# Mutating a nanobody against a Hyphomicrobiales transcriptional regulator

The target is a transcriptional regulator from Hyphomicrobiales, or possibly one domain of it: MVAMSDSDLSSEAKCGEVLRDYLASVDKTMLERLVIDAIREHRCLLESDQLLHEEWQRAATSPSVPQEHAEALRAHCLDRQQATAAQQEVLSYMLNLLGYIPNVPTD

The starting binder is a nanobody of 121 residues: QVQLQESGGGLVQPGGSLRLSCAASGRAFSRYDMSWFRQAPGKEREFVATARSDGGSTFYADSVQGRFTVSRDNAKNTVYLQMNSLKPEDTAVYYCAIGWNTDEIWVVIYWGQGTQVTVSS

Co-folded model of the target and the binder:
């Protein structure tokens, strides 16, 4: 197997490649646990994103809150959406490897 | 917090129709696909139909194409399944699902409780 050099890949692409190689190497029992955990993590991310969005809405409509504070909250909401989208991609990849959708009841 | 509740199931004769509804509570899901799956006794849960988040795209399993129509109402946070020309092989528990779909994989984050549909003479 030919090793890829750091000059051929960005740091972000190299980290993604390492994660994908790891996930492809684990057995199905471990992979199913990781998928279940990732589904539960996604639910937590959704709850956190919603709470932050509501905080931003309150700040954006309050005359007593400085505009720069509301703008910082909005920027944080956008960063969270990007992080959630990145987690969605990893979860999609793991489910493709697993080959079925586990039943994860709502807690 | 988030709950999915299906309704509209029941007993119907072959050739009949039913309309299923699924209301999601706890938050809006306008950015997520809202889908229907079903599970017959002794079988694995299978995809039926999806109303995609893009505001108009729908997709159906081959076995229901032309007989079932999925739709959604984002203001009510609700997905519907109109089932026409029902056959005994449509007998199953029908589940609402929230998630997303790529060309290759379904990801389901939340499942509903299920509603029984029985097609029998």
């Amino acid at each position: 197997m030919v090793a890829m050099s750091d000059s051929d890949l960005s740091s972000e692409a190299k980290c993604g490649e390492v994660l994908r190689d790891y996930l492809a190497s684990v057995d199905k029992t471990m992979l199913e646990r990781l998928v279940i955990d990732a589904i539960r993590e996604h639910r937590c991310l959704l709850e956190s994103d919603q709470l932050l969005h509501e905080e931003w809405q309150r700040a954006a409509t309050s005359p007593s809150v400085p505009q720069e504070h509301a703008e910082a909250l909005r920027a944080h909401c956008l960063d969270r959406q990007q992080a959630t989208a990145a987690q969605q991609e990893v979860l999609s990849y793991m489910l493709n490897l697993l080959g079925y959708i586990p039943n994860v009841p709502t807690d | 917090q988030v709950q999915l509740q299906e309704s509209g199931g029941g007993l119907v004769q072959p050739g009949g129709s039913l309309r299923l509804s699924c209301a999601a509570s706890g938050r809006a899901f306008s950015r997520y696909d809202m889908s229907w799956f079903r599970q017959a006794p002794g079988k694995e849960r299978e995809f039926v139909a999806t109303a995609r988040s893009d505001g108009g795209s729908t997709f159906y399993a081959d076995s229901v194409q032309g007989r079932f129509t999925v739709s959604r109402d984002n203001a009510k946070n609700t997905v519907y399944l109109q089932m026409n020309s029902l056959k005994p092989e449509d007998t199953a528990v029908y589940y609402c699902a929230i998630g997303w779909n790529t060309d290759e994989i379904w990801v389901v984050i939340y499942w509903g409780q299920g509603t029984q549909v029985t097609v029998s003479s």

Residues are numbered sequentially along each chain, not by an antibody scheme. The site is mostly helical. From the binder's CDR1, Arg27 and Tyr32 lie against target Leu46, and Tyr32 hydrogen-bonds to target His42. In CDR3, Trp100 meets target His42, Gln88, Leu91 and Ser92, Ile105 and Val107 cover target Leu95, and Ile109 and Tyr110 sit beside target Arg43.

All structures and binding effects described here are computed predictions, not measurements. Each mutant is built from and compared with the working design, the best so far, which is initially the starting nanobody.

1. The predicted outcome for Glu104Lys, relative to the working design, is a large loss. This CDR3 glutamate only grazes target Asn96, yet with lysine the binder has no reliable placement. Charge reversal may matter, but so slight a contact does not explain the result.

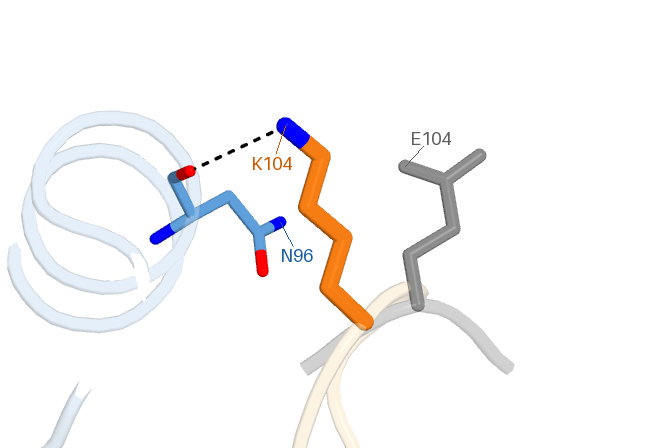
Glu104Lys near target Asn96, with the old side chain in gray, the new one in orange and the target in blue. Throughout, dashed lines are the polar contacts of just the one model drawn; the discussion ignores those that don't recur across predictions.

2. The Ile109Glu mutant is modelled as a far worse binder than the working design. In CDR3, Ile109 nestles against target Ile39, His42 and Arg43, with a backbone hydrogen bond to Arg43. The mutant finds no convincing fit, plausibly because burying a carboxylate in place of a hydrocarbon is costly.

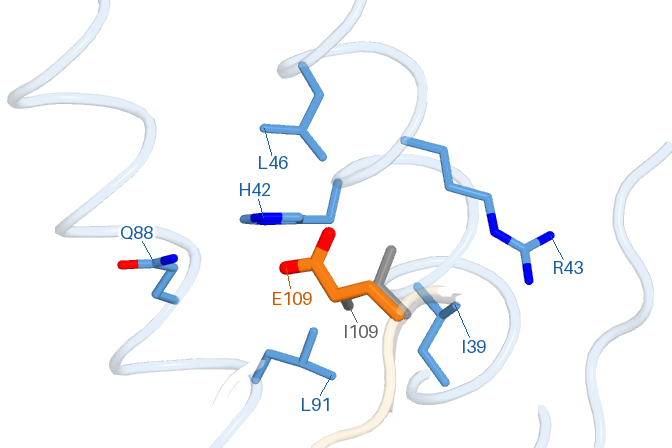
Ile109Glu laid onto the earlier design's pose, among target residues including Ile39, His42 and Arg43.

3. Swapping in Arg27Lys + Tyr32Phe is expected to leave a much weaker binder. Both original CDR1 residues rest on target Leu46; Arg27 hydrogen-bonds to its backbone, and Tyr32 to target His42. Lysine keeps the charge but shortens the reach, while phenylalanine lacks the hydroxyl. The new complex is uncertain, and either mutation could be responsible.

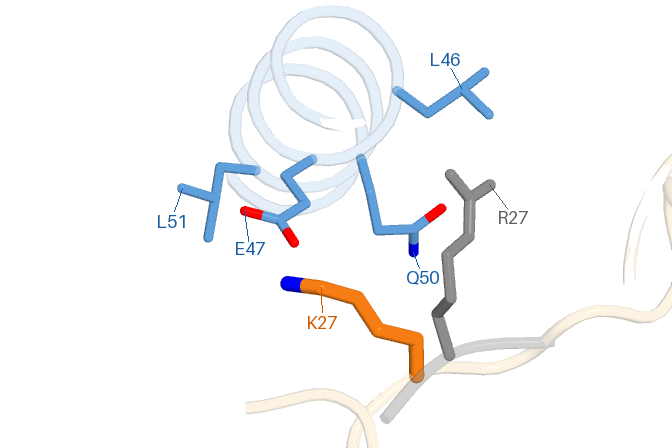
Arg27Lys with target Leu46, Glu47, Gln50 and Leu51.

4. Introducing Tyr32His + Tyr110Trp sharply decreases predicted affinity. The ring beside target His42 and Leu46 shrinks, while the ring against target Arg43 grows. No dependable arrangement emerges, so retaining aromatic character at both positions appears insufficient.

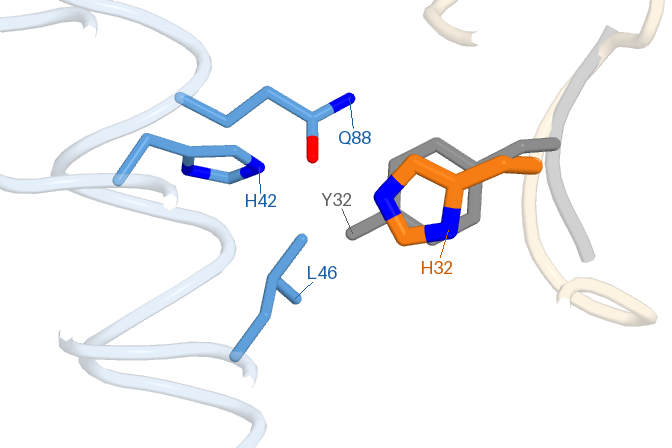
Tyr32His with target His42, Leu46 and Gln88.

5. For Tyr110Arg, the computed outcome is a large loss against the working design. The binder's tyrosine leans on target Arg43, and arginine would bring like charges together. Repulsion is a reasonable inference, though the mutant's contacts cannot be established.

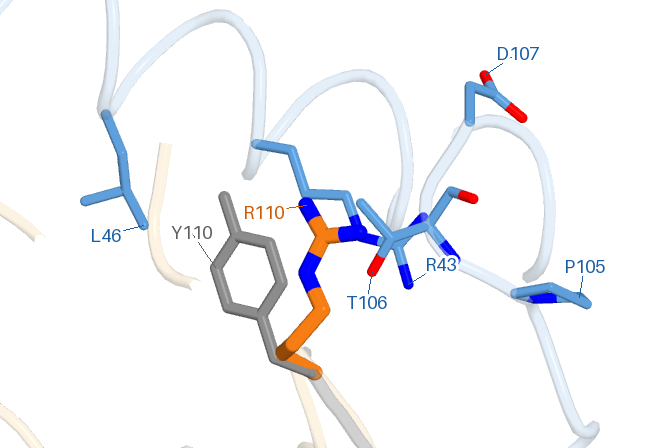
Tyr110Arg laid onto the earlier design's pose, near target Arg43, Leu46 and Thr106.

6. The Gly26Leu mutant is predicted to bind better than the working design. This CDR1 glycine makes no lasting target contact, whereas leucine settles against target Leu46, probably burying more nonpolar surface. Elsewhere, binder Thr102 gains a hydrogen bond to target Asn96, and binder Tyr110 reaches target Thr106. Binder Arg27 releases target Leu46, and framework Phe37 leaves target Ile101. Gly26Leu is carried forward.

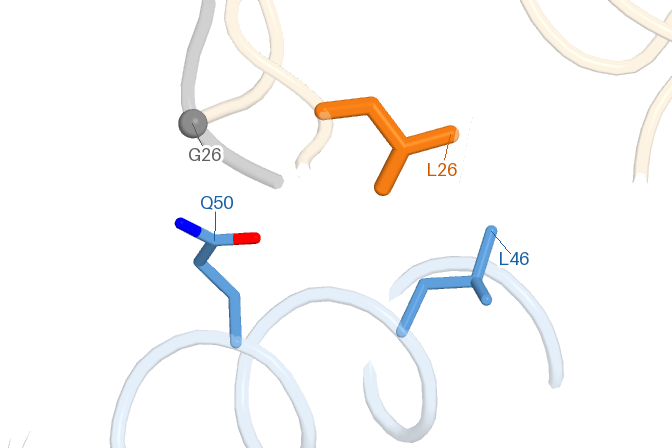
Gly26Leu with target Leu46 and Gln50, the old binder laid onto the new pose.

7. Swapping in Trp106Leu is expected to weaken binding. Either side chain at this CDR3 position merely brushes target Ile101, but in the mutant, binder Leu26 loses its contact with target Leu46. The effect may be indirect, with tryptophan supporting the shape of the binding loops.

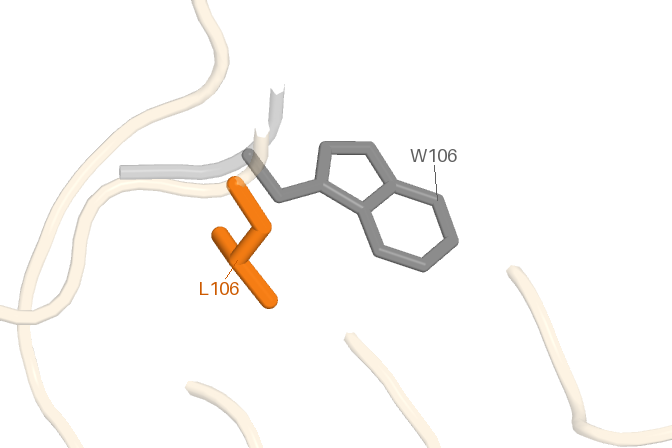
Trp106Leu, with no target residue close enough to be drawn.

8. Introducing Ile109Ser greatly lowers predicted affinity and leaves the binder's position unresolved. Small, polar serine probably cannot replace isoleucine's packing against target Ile39, His42 and Arg43. Since serine is neutral, charge alone seems not to account for this position's sensitivity.

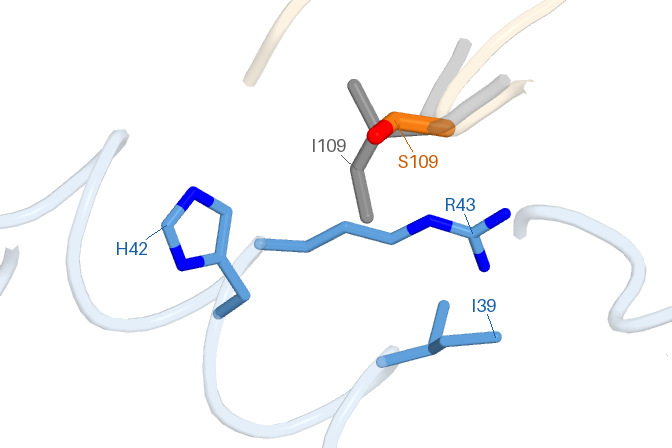
Ile109Ser laid onto the earlier design's pose, with target Ile39, His42 and Arg43.

9. The modelled outcome for Arg27Asn + Tyr110Trp is a loss. In the working design, binder Arg27 has a backbone hydrogen bond with target Gln50 and both touches and hydrogen-bonds to target His53; asparagine preserves all of this. Binder Tyr110 contacts target Arg43 and Thr106 and hydrogen-bonds to target Glu47, whereas tryptophan simply lies against Arg43 and Glu47. Binder Val2 gains contact with target Leu46. The missing hydrogen bond is a possible cause, but neither mutation is isolated.

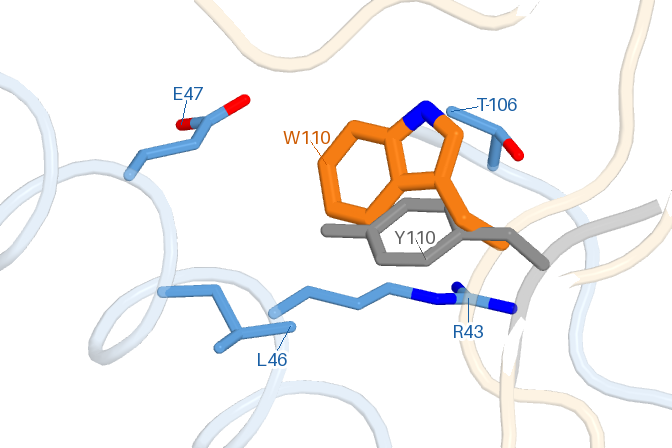
Tyr110Trp with target Arg43, Leu46, Glu47 and Thr106.

10. The Arg27Asn + Tyr32Ile mutant is computed to be a far worse binder, with no trustworthy bound structure. Asparagine retains the contacts to target Gln50 and His53 in the previous mutant, which casts suspicion on isoleucine, whose side chain cannot hydrogen-bond to target His42. The pairing leaves that unproven.

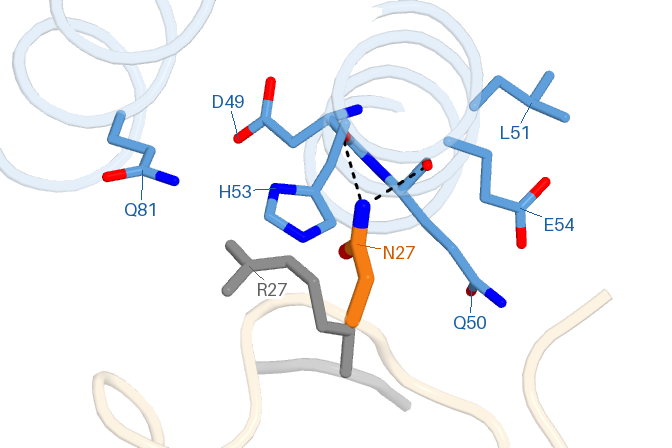
Arg27Asn among target residues including Gln50, His53 and Glu54.

11. Swapping in Val107Leu is predicted to give a weaker binder. This CDR3 valine touches target Leu95, and the longer leucine also reaches target Ile39 and Ile101. Binder Val2 picks up target Leu46 and Glu47, and binder Arg31 meets target Ala85, while binder Tyr110 loses target Thr106. The broader contacts do not readily explain the decline.

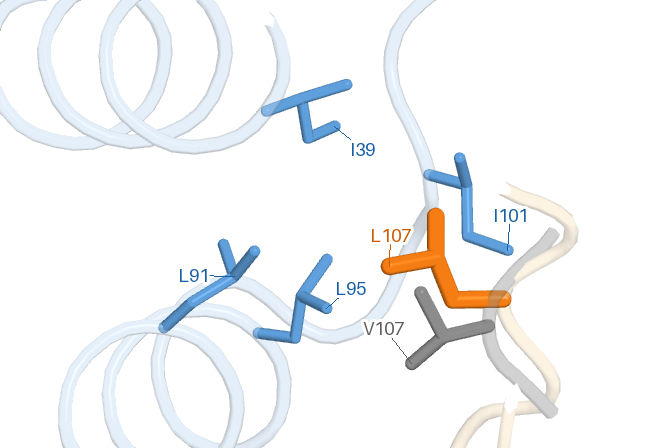
Val107Leu with target Ile39, Leu91, Leu95 and Ile101.

12. Introducing Leu26Pro + Arg27Gly steeply reduces computed affinity. Proline gives up leucine's hold on target Leu46, and glycine only skims target Gln50, losing arginine's hydrogen bonds and its contact with target His53. Stripping these CDR1 contacts is a likely cause, and both replacements may also alter the loop's shape.

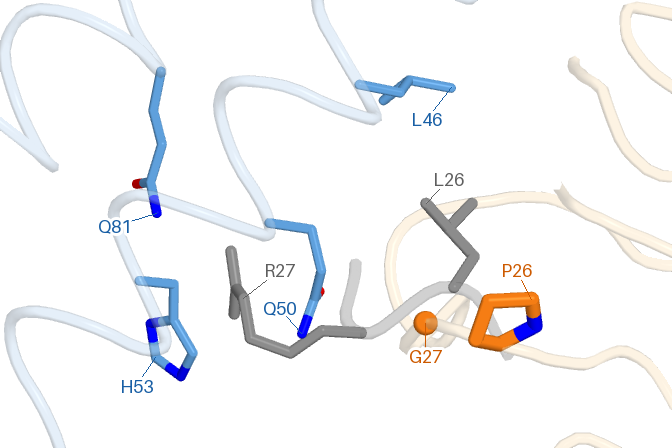
Leu26Pro + Arg27Gly with target Leu46, Gln50, His53 and Gln81.

13. For Val108Ala + Tyr110Phe, the predicted outcome is a large loss. In CDR3, Val108 has only marginal contact with target Ile101, while phenylalanine removes the hydroxyl that lets Tyr110 bond to target Glu47. The mutant cannot be placed with confidence, and the separate effects are unknown.

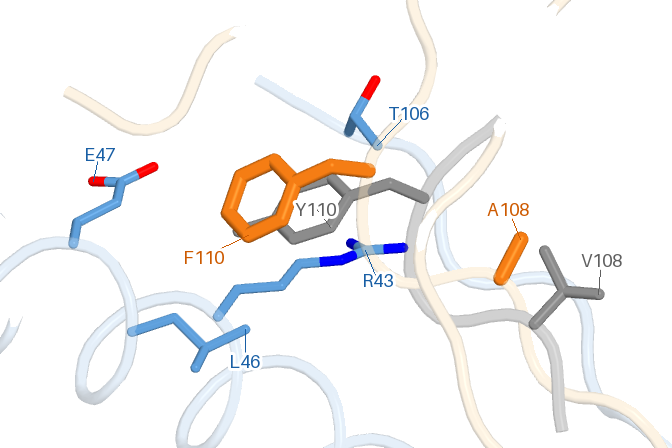
Val108Ala + Tyr110Phe with target Arg43, Leu46, Glu47 and Thr106.

14. The Glu104Lys mutant, now carrying Leu26, is again modelled as a far worse binder. Here the glutamate sits against target Asn96, and lysine once more yields no credible complex. The repeat suggests a preference for glutamate over a positive charge, though contact with a neutral asparagine does not show why.

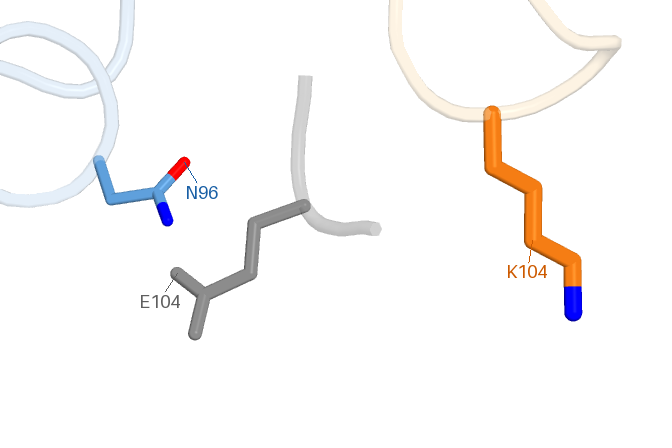
Glu104Lys laid onto the earlier design's pose, beside target Asn96.

15. Swapping in Ile109Gln is expected to leave a much weaker binder, without a well-defined binding mode. Glutamine is neutral and larger than serine, but still brings a polar group toward target Ile39, His42 and Arg43. Taken together, the glutamate, serine and glutamine results suggest that this spot needs nonpolar packing.

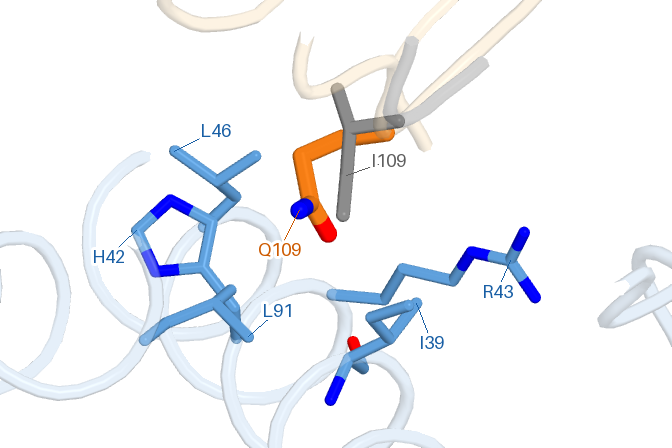
Ile109Gln among target residues including Ile39, His42 and Arg43.

16. Introducing Ala28Leu + Asn101Trp increases predicted affinity. In CDR1, alanine scarcely reaches target Gln50, whereas leucine lies against target Asp49 and His53. CDR3 position 101 has no persistent target contact before or after. Binder Gln1 and Val2 gain backbone hydrogen bonds with target Glu47, and binder Arg31 meets target Gln81. Leucine offers the more visible explanation, but the credit cannot be divided. Both mutations are kept.

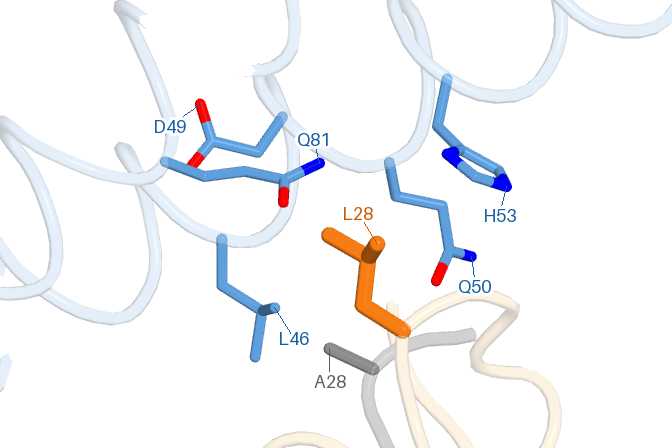
Ala28Leu among target residues including Asp49, Gln50 and His53.

The best design overall carries Gly26Leu + Ala28Leu + Asn101Trp. It is predicted to bind far better than the starting nanobody, and its interface is modelled with confidence.

Its sequence is: QVQLQESGGGLVQPGGSLRLSCAASLRLFSRYDMSWFRQAPGKEREFVATARSDGGSTFYADSVQGRFTVSRDNAKNTVYLQMNSLKPEDTAVYYCAIGWWTDEIWVVIYWGQGTQVTVSS

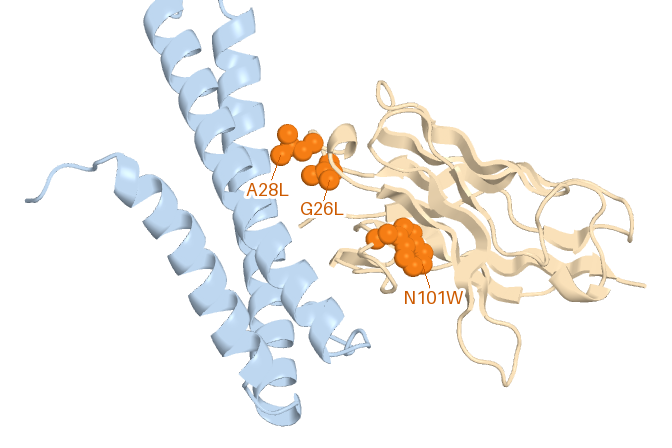
The whole final complex, with the target in pale blue, the binder in pale orange and the side chains that differ from the start as orange spheres.

For this target, the predictions favor nonpolar CDR1 side chains that reach the helical surface: Leu26 on target Leu46, and Leu28, tested only alongside Trp101, on target Asp49 and His53. In CDR3 they favor hydrophobic Ile109 by target His42 and Arg43, compact Val107 on target Leu95, acidic Glu104, and bulky Trp106 despite its slight contact. They also support keeping binder Tyr32 and Tyr110, which combine ring packing with hydrogen bonds to target His42 and Glu47 respectively, although most of that evidence comes from paired mutations. Binder Trp100 and Ile105 supply further packing around target Leu91 and Leu95, but remain untested.

The predictions disfavor polar residues at binder position 109, positive charge at 104 or 110, leucine at 106 or 107, and proline with glycine at 26 and 27.